Researcher: The target is the LytTr DNA-binding domain-containing protein from Cohnella: MQLTVTRDIEGKSGISNLPVRDILFLQSDLTSKWIAVHTLDDQFYIPGTLIYWTEALKQGGYQFEKVDRNIVVHVPRICKMDRIFVKAYFEIETTSQSKSITLSQKHFKLLDKQLRGVQGIVYI

The starting binder is a nanobody, numbered sequentially along its chain: DVQLQASGGGSVQAGGSLRLSCVASQNINRFIQLGWYRQVPGSQRERVALIVREEPSYAGSVEGRFTISRDNAKNSIYLQMNNLKPEDSAVYYCRAAGAGAYWGQGTQVTVSS

Folding the sequences together gives this model.
């Protein structure tokens, strides 16, 4: 399944199609009506609300979960959890430029429960 | 420890194809992340393709041309590289990460115009 996206909030870059499997997380701006769509190396945009897109993706059979007011994560893409800084990562070899999400302690515990039994999840 | 043996590199003309293989000494099901990285001398090692929990993803520069796959029965990870370009020339390293983190020794890919 693919998602229609743009590379900018004004649509001047035109339309692209992004495989849903490549989506790490969705992030809304607190002041705008646009959603940033994060992949490992890039960022795209869709209009609408996190509630709308979260429901649409779940009905499409994808495991997306709300982990903050403005963040919805693609749970199968998580591979590393940081207990000290309360973060989740999407690759094992991380730098300061790597994509991550910051979690509340509550959402960290909820994700930890969902990731139970998944072999090889790294906790630091 | 887990050993990873990468192979399948070589020289090829632009537009050609190569298939890289990486054989693990242990069951690859134990690793949450499998992947291929590449490095040109003097540059940082860059991510090419990953499988995280069976979901493949690709660097934008190789999307549509490269395919990562795995064969659990053979403890092997593959990279099919089609429509190769001179900028794909690099040493390619396989990677297995999760409860432990391991690199292969690398295999050279050279693409001539």
């Amino acid at each position: 399944m693919q998602l229609t996206v743009t590379r900018d909030i004004e649509g001047k870059s035109g339309i692209s199609n992004l495989p849903v499997r490549d989506i790490l997380f969705l992030q809304s701006d607190l002041t705008s009506k646009w959603i940033a769509v994060h992949t490992l190396d890039d960022q795209f945009y869709i209009p609408g609300t996190l509630i709308y897109w979260t429901e649409a993706l779940k009905q499409g059979g994808y495991q997306f979960e709300k982990v903050d007011r403005n963040i919805v994560v693609h749970v199968p893409r998580i591979c590393k959890m940081d207990r000290i800084f309360v973060k989740a990562y999407f690759e094992i070899e991380t730098t300061s430029q790597s994509k991550s999400i910051t979690l509340s302690q509550k959402h960290f515990k909820l994700l930890d429960k969902q990731l139970r039994g998944v072999q090889g999840i790294v906790y630091i | 420890d887990v050993q990873l043996q990468a192979s399948g590199g070589g020289s090829v003309q632009a537009g050609g194809s190569l298939r890289l293989s990486c054989v693990a000494s242990q069951n690859i099901n134990r690793f949450i992340q499998l992947g291929w990285y590449r490095q040109v001398p003097g540059s940082q090692r860059e991510r090419v393709a990953l499988i995280v929990r069976e979901e493949p993803s690709y660097a934008g520069s190789v999307e549509g041309r490269f395919t990562i796959s795995r064969d659990n029965a053979k403890n092997s990870i593959y990279l099919q590289m089609n429509n190769l370009k001179p900028e794909d020339s690099a040493v390619y390293y396989c990677r297995a990460a999760g409860a432990g983190a391991y690199w292969g020794q690398g295999t050279q890919v050279t693409v001539s115009s």

Modeller: All structures and binding outcomes here are computed, and none has been measured experimentally.

Researcher: Can Q33L, in the binder's CDR1, be regarded as beneficial?

Modeller: No, it is predicted to be detrimental. Q33 rests against target I92 and hydrogen-bonds to its backbone. Leucine's side chain cannot make that bond, which may be why no reliable binding arrangement emerges. The starting design remains the parent.

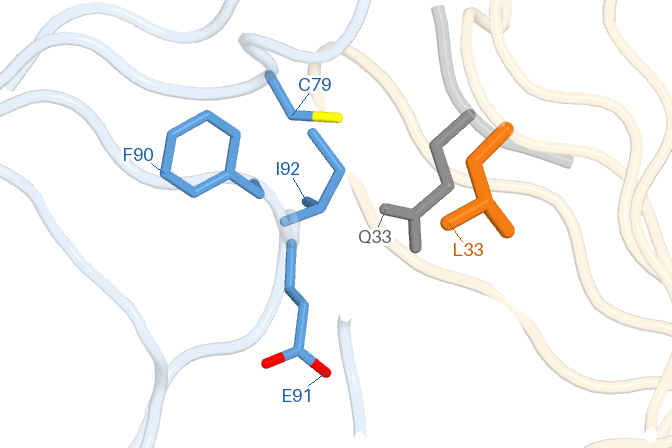
Q33L near target C79, F90, E91 and I92, with the old side chain gray, the new one orange and target residues blue. Here and below, any dashes link polar atoms that lie close in one sampled model; some don't hold up in repeat predictions, and the text doesn't count them.

Researcher: What would you anticipate from R30K in CDR1 together with E55S in CDR2?

Modeller: A predicted improvement, so this candidate becomes the parent. Position 30 only grazes target Q119 and G120 with either residue. S55 settles against target R77, which the glutamate hardly reached, while binder R53 loses a hydrogen bond to the backbone of target V75. The closer fit at 55 may help, but neither substitution can be credited separately.

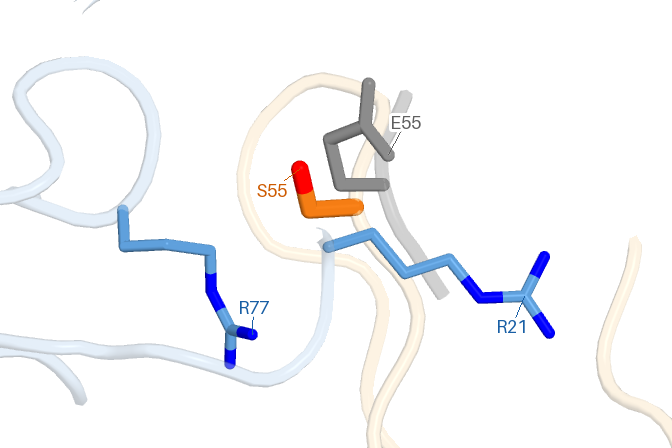
E55S beside target R21 and R77.

Researcher: How does binding shift, if at all, with A101F in CDR3?

Modeller: It doesn't shift appreciably in the prediction. The alanine has no stable contact, and phenylalanine reaches target I92. That extra hydrophobic contact brings no evident benefit, so the parent keeps A101.

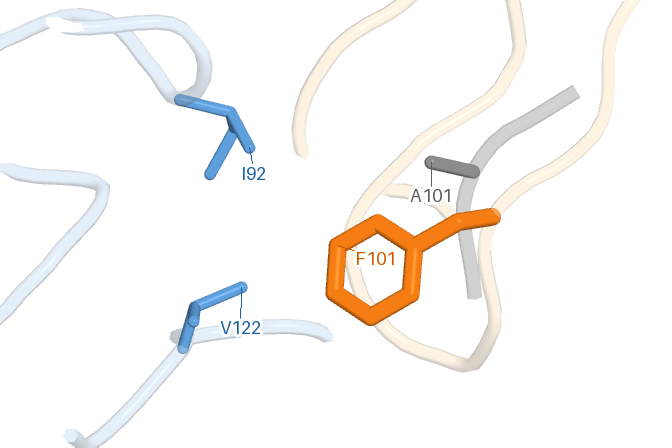
A101F with target I92 and V122.

Researcher: Does I32L, in CDR1, hurt binding?

Modeller: No, predicted binding is essentially unchanged. Both isomers lie against target C79, G120 and I121, suggesting that this largely nonpolar patch accepts either branching pattern. I32 stays.

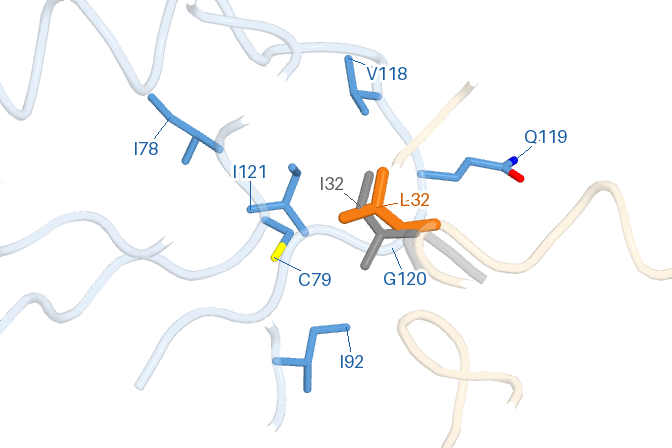
I32L among target residues including C79, I92, G120 and I121.

Researcher: Does Y58H, in CDR2, gain or lose affinity compared with the parent?

Modeller: It gains predicted affinity and is carried forward. Tyrosine and histidine both make only glancing contact with target D41, so the contacts don't explain the gain.

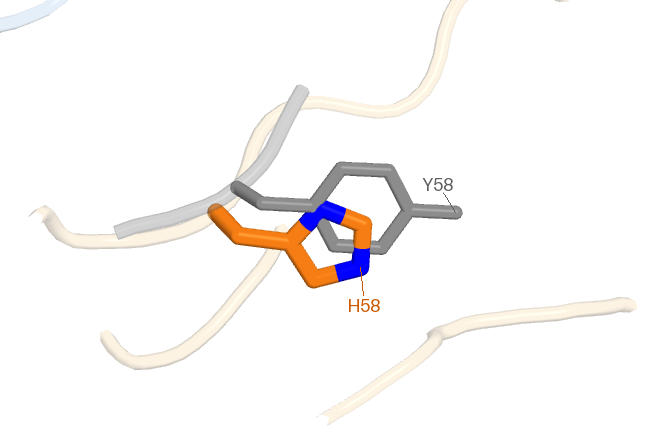
Y58H, with no target residue close enough to be drawn.

Researcher: Is combining K30R and Q33L in CDR1 beneficial?

Modeller: No, it is predicted to be severely detrimental, with no dependable model of the complex. In this parent, K30 lies against target Q119, and Q33 hydrogen-bonds to target E93 as well as the I92 backbone. Q33L is the likelier cause, since it already fares poorly alone, though a contribution from K30R can't be excluded. Neither is kept.

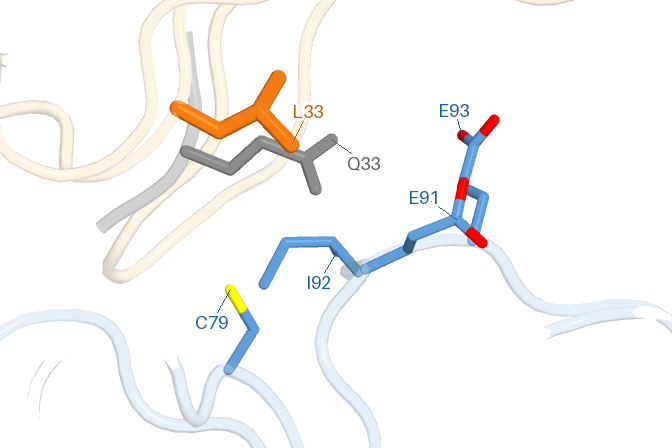
Q33L near target C79, E91, I92 and E93.

Researcher: What would you expect from R53Q in CDR2?

Modeller: A decline in predicted binding. Glutamine preserves the arginine's packing on target P76 and V118 and adds hydrogen bonds to the backbone of target P76 and I78. Binder I32 also gains target I92, but binder P56 leaves target R21. Arginine's length or charge may matter more than the new bonds, and R53 stays.

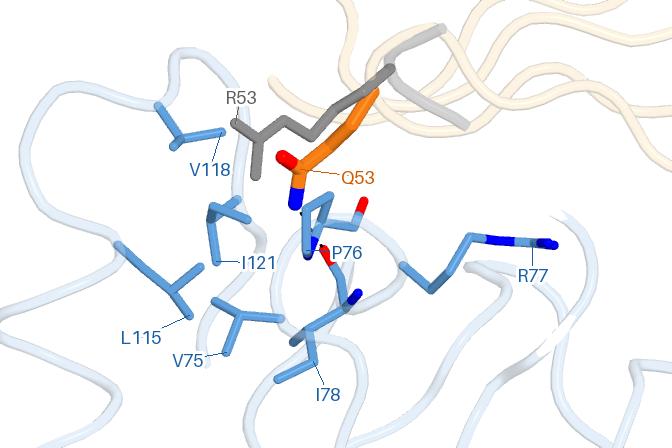
R53Q with target residues including P76, I78 and V118.

Researcher: Which way does binding move with G98D in CDR3?

Modeller: Sharply downward in the prediction, so it is dropped. G98 skims target G120 and V122, whereas the aspartate candidate has no trustworthy placement. There may be too little room for a side chain, or the loop may need glycine's backbone freedom.

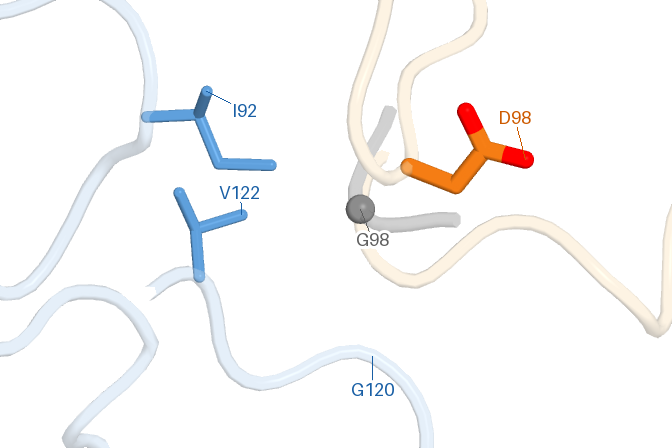
G98D near target I92, G120 and V122.

Researcher: Does P56V, in CDR2, hurt?

Modeller: Yes, it hurts predicted binding. Proline sits against target R21, while valine merely brushes target D22. Binder I32 loses target I121, binder R53 loses target V118, and binder S57 loses its hydrogen bond to target R77. New contacts, including binder Y37 on target E93 and a bond from binder S55 to target D22, don't compensate. Proline's rigidity probably helps shape the loop, and the parent retains it.

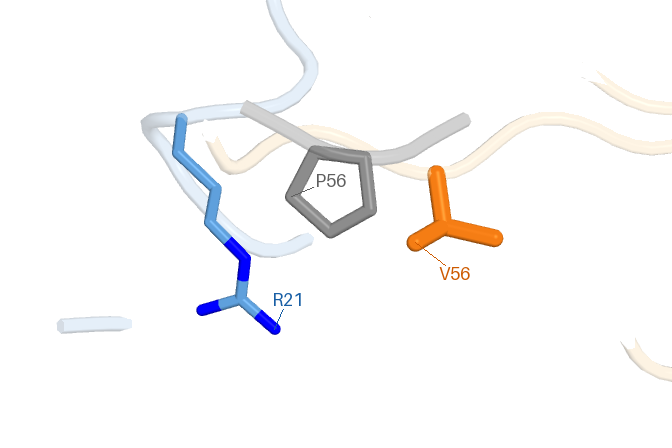
P56V beside target R21.

Researcher: Is affinity gained or lost with Q33W in CDR1 plus A59R in CDR2?

Modeller: A great deal of predicted affinity is lost, and no credible complex forms. A59 scarcely meets target D41, while Q33 bonds to target I92 and E93. A bulky indole probably can't reproduce the glutamine's bonding, which fits the leucine results, but A59R could share the responsibility. The parent stands.

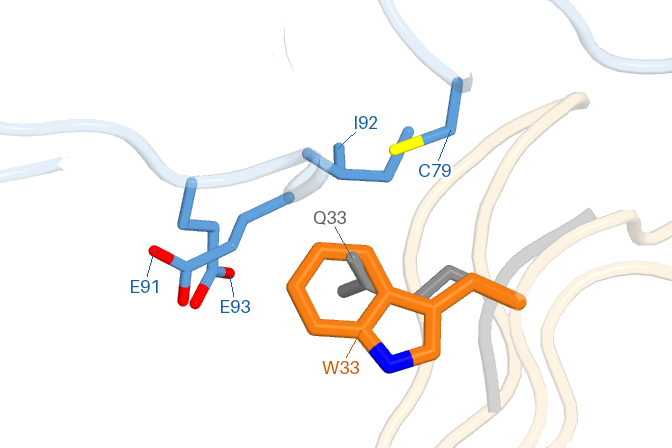
Q33W near target C79, E91, I92 and E93.

Researcher: Can S57G, in CDR2, be considered beneficial?

Modeller: No, it is predicted to be highly detrimental. S57 contacts target L40 and hydrogen-bonds to target R77. Glycine has only faint contact with target D22 and L40, and binder L50 moving against L40 doesn't make up for it. Losing the hydroxyl and loosening the loop could both contribute, so S57 stays.

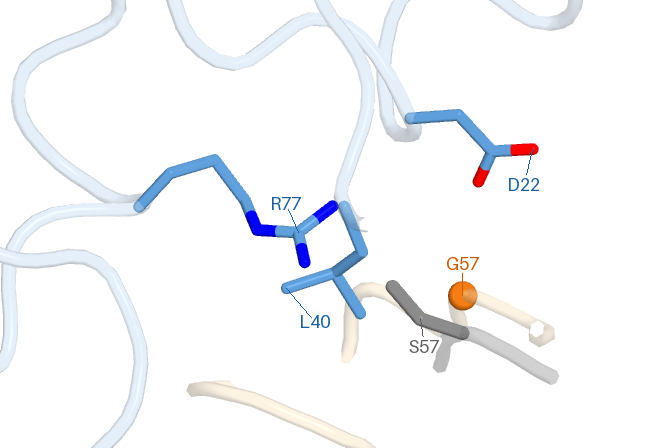
S57G with target D22, L40 and R77.

Researcher: What outcome would you anticipate for L50N in CDR2?

Modeller: A predicted decline, so L50 is retained. Leucine lightly touches target L40 and E91, and asparagine keeps only the slight E91 contact. Elsewhere, binder R47 loses its salt bridge to target E91, binder P56 leaves target R21, and the bond from binder S57 to target R77 disappears, although binder R53 gains bonds to the target backbone. Leucine may support the residues that make the interface.

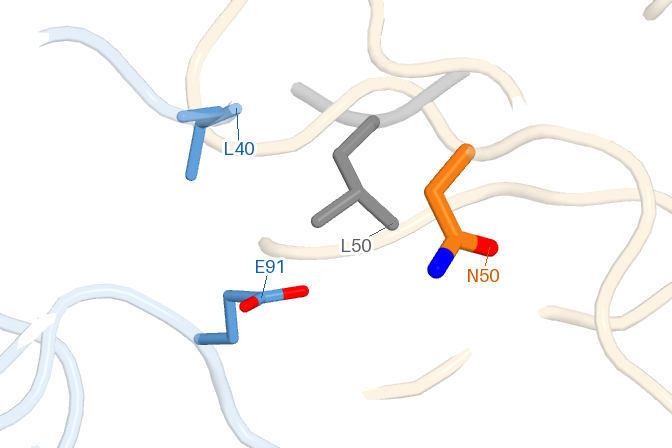
L50N near target L40 and E91.

Researcher: How does binding shift with G98H in CDR3?

Modeller: Steeply downward, as modelled, and it is discarded. Glycine's light contact with target G120 and V122 gives way to an unreliable complex. Histidine and aspartate both fare badly here, which points to space or backbone geometry more than to a particular charge.

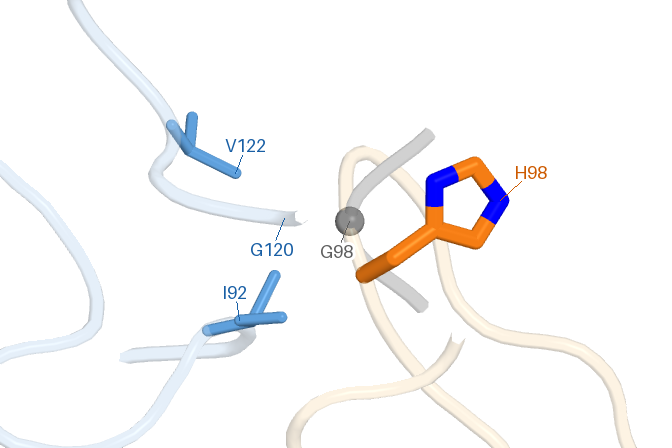
G98H near target I92, G120 and V122.

Researcher: Is R53V, in CDR2, harmful?

Modeller: Yes, it is expected to weaken binding. The short valine contacts target R77 in place of P76 and V118. Binder S55 gains hydrogen bonds and binder I32 gains target I92, but I32 loses target I121, binder R47 leaves target L40, and binder P56 leaves target R21. As with glutamine, a shorter, neutral residue seems to alter how the binder sits. R53 remains.

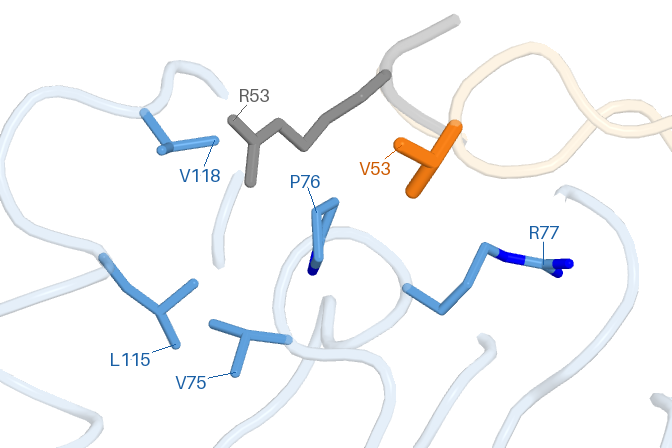
R53V with target residues including P76, R77 and V118.

Researcher: Does S55Y, in CDR2, gain or lose affinity?

Modeller: It gains predicted affinity and becomes the parent. Serine contacts only target R77, whereas tyrosine spreads across target R21, H74, P76 and R77, though binder P56 gives up R21. An aromatic ring suits the flat faces of arginine, histidine and proline, so broader coverage plausibly explains the gain.

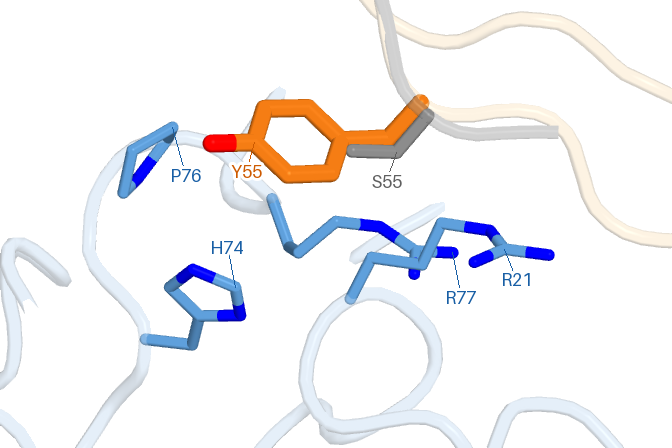
S55Y with target R21, H74, P76 and R77.

Researcher: Are N29R and I32L together, both in CDR1, beneficial?

Modeller: No, they are predicted to be inconsequential and aren't kept. Arginine loses the asparagine's marginal contact with target Q119. Leucine holds target C79, G120 and I121, but not I92, which I32 reaches in this parent. Binder K30 leaves target Q119, while the backbone of binder G60 bonds to target D41. This agrees with the earlier tolerance of I32L.

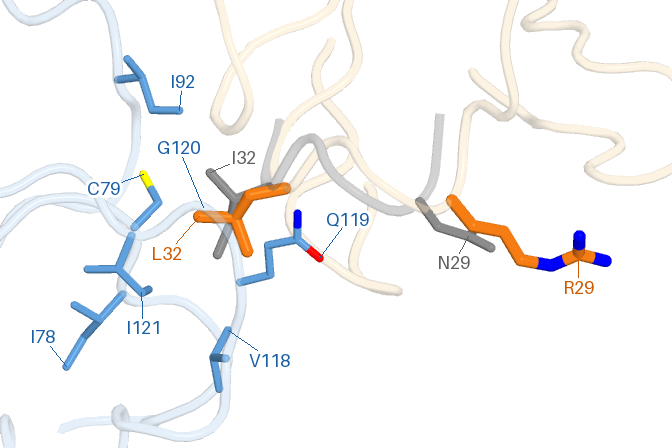
I32L and N29R, with target residues including C79, I92, Q119, G120 and I121.

Researcher: What would you expect from N29S in CDR1 with L50N in CDR2?

Modeller: A decline in computed binding, leaving the parent in place. Position 29 still only grazes target Q119, and N50 lacks even leucine's light contact with target L40 and E91. Binder R53 gains bonds to the target backbone, but binder Y55 loses target H74. Binder R47 and S57 again lose their links to target E91 and R77, respectively, as with L50N alone, making it the likelier cause.

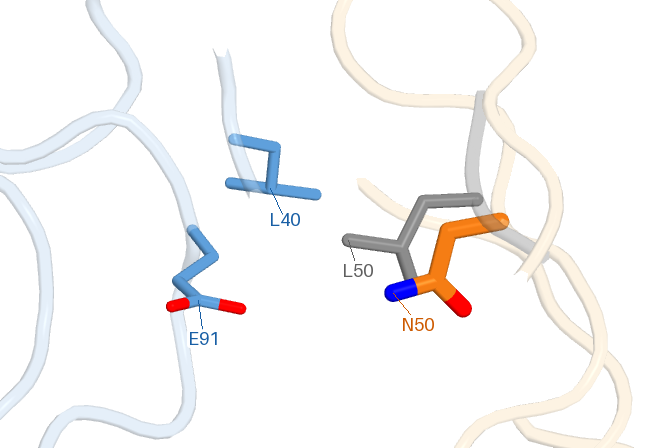
L50N near target L40 and E91.

Researcher: How does binding respond to V52L in CDR2?

Modeller: It is predicted to fall steeply, so V52 stays. Valine fits against target C79, and leucine reaches target R77 as well. Binder R53 trades packing on target P76 for bonds to the target backbone, while binder K30 and I32 lose target Q119 and I121, respectively. The larger side chain probably pushes its neighbours out of position.

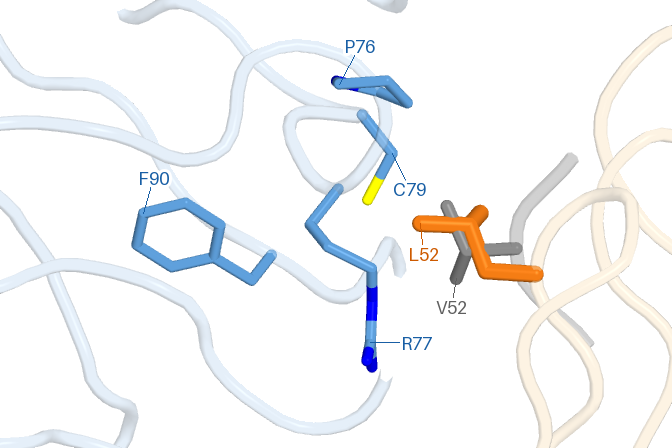
V52L with target P76, R77, C79 and F90.

Researcher: Does A97K, in CDR3, hurt binding?

Modeller: Yes, predicted binding suffers greatly, and it isn't kept. Lysine preserves alanine's contact with target I92 and reaches target E93, though without a salt bridge. Binder R53 gains bonds to the target backbone, but binder I32 loses target C79 and I121, and binder K30 loses target Q119. The added bulk appears to displace CDR1.

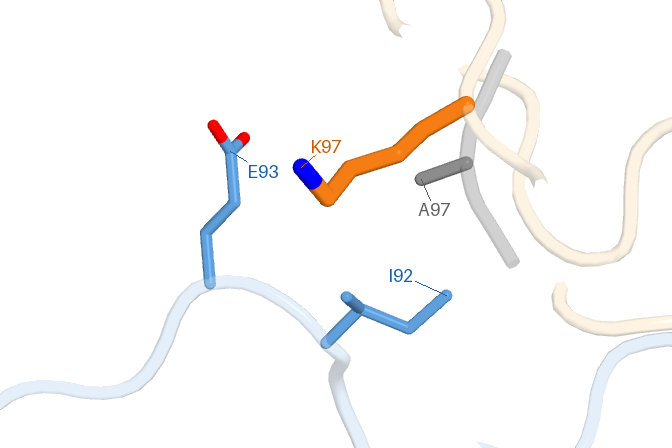
A97K beside target I92 and E93.

Researcher: Which design is best overall?

Modeller: The one carrying R30K, E55Y (by way of serine) and Y58H. Its interface is modelled with confidence, and it is predicted to bind far better than the start: DVQLQASGGGSVQAGGSLRLSCVASQNINKFIQLGWYRQVPGSQRERVALIVREYPSHAGSVEGRFTISRDNAKNSIYLQMNNLKPEDSAVYYCRAAGAGAYWGQGTQVTVSS

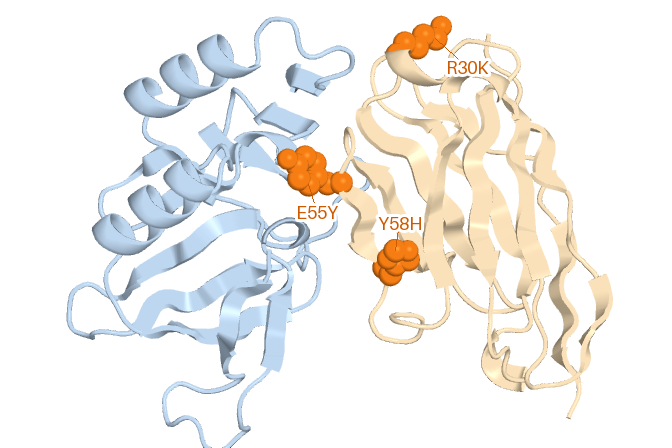
The whole final complex, with the target pale blue, the binder pale orange and side chains that differ from the start as orange spheres.

Researcher: What does this target want from a binder?

Modeller: The predictions favor an aromatic residue, tyrosine, at binder position 55 to cover target R21, H74, P76 and R77. Beside it, they favor R53 along target P76 and V118, proline at 56, and S57 bonding to target R77. Binder I32, or leucine there, covers target C79, G120 and I121, while Q33 supplies an amide for the target's I92 backbone. Framework R47 pairs with target D41 and E91, and CDR3's R95 with target E93, though neither arginine is varied here. The binder also keeps K30 against target Q119, and H58, whose advantage is unexplained.

They favor compact residues at binder V52 and A97, glycine at 98 and nonpolar leucine at 50. They disfavor added bulk at 52, 97 or 98, a hydrophobic replacement for Q33, a shorter neutral residue at 53, and removal of the proline at 56 or the hydroxyl at 57. Extra hydrogen bonds from position 53 to the target backbone repeatedly accompany poorer predicted binding, so a new contact should be weighed against the fit it disturbs.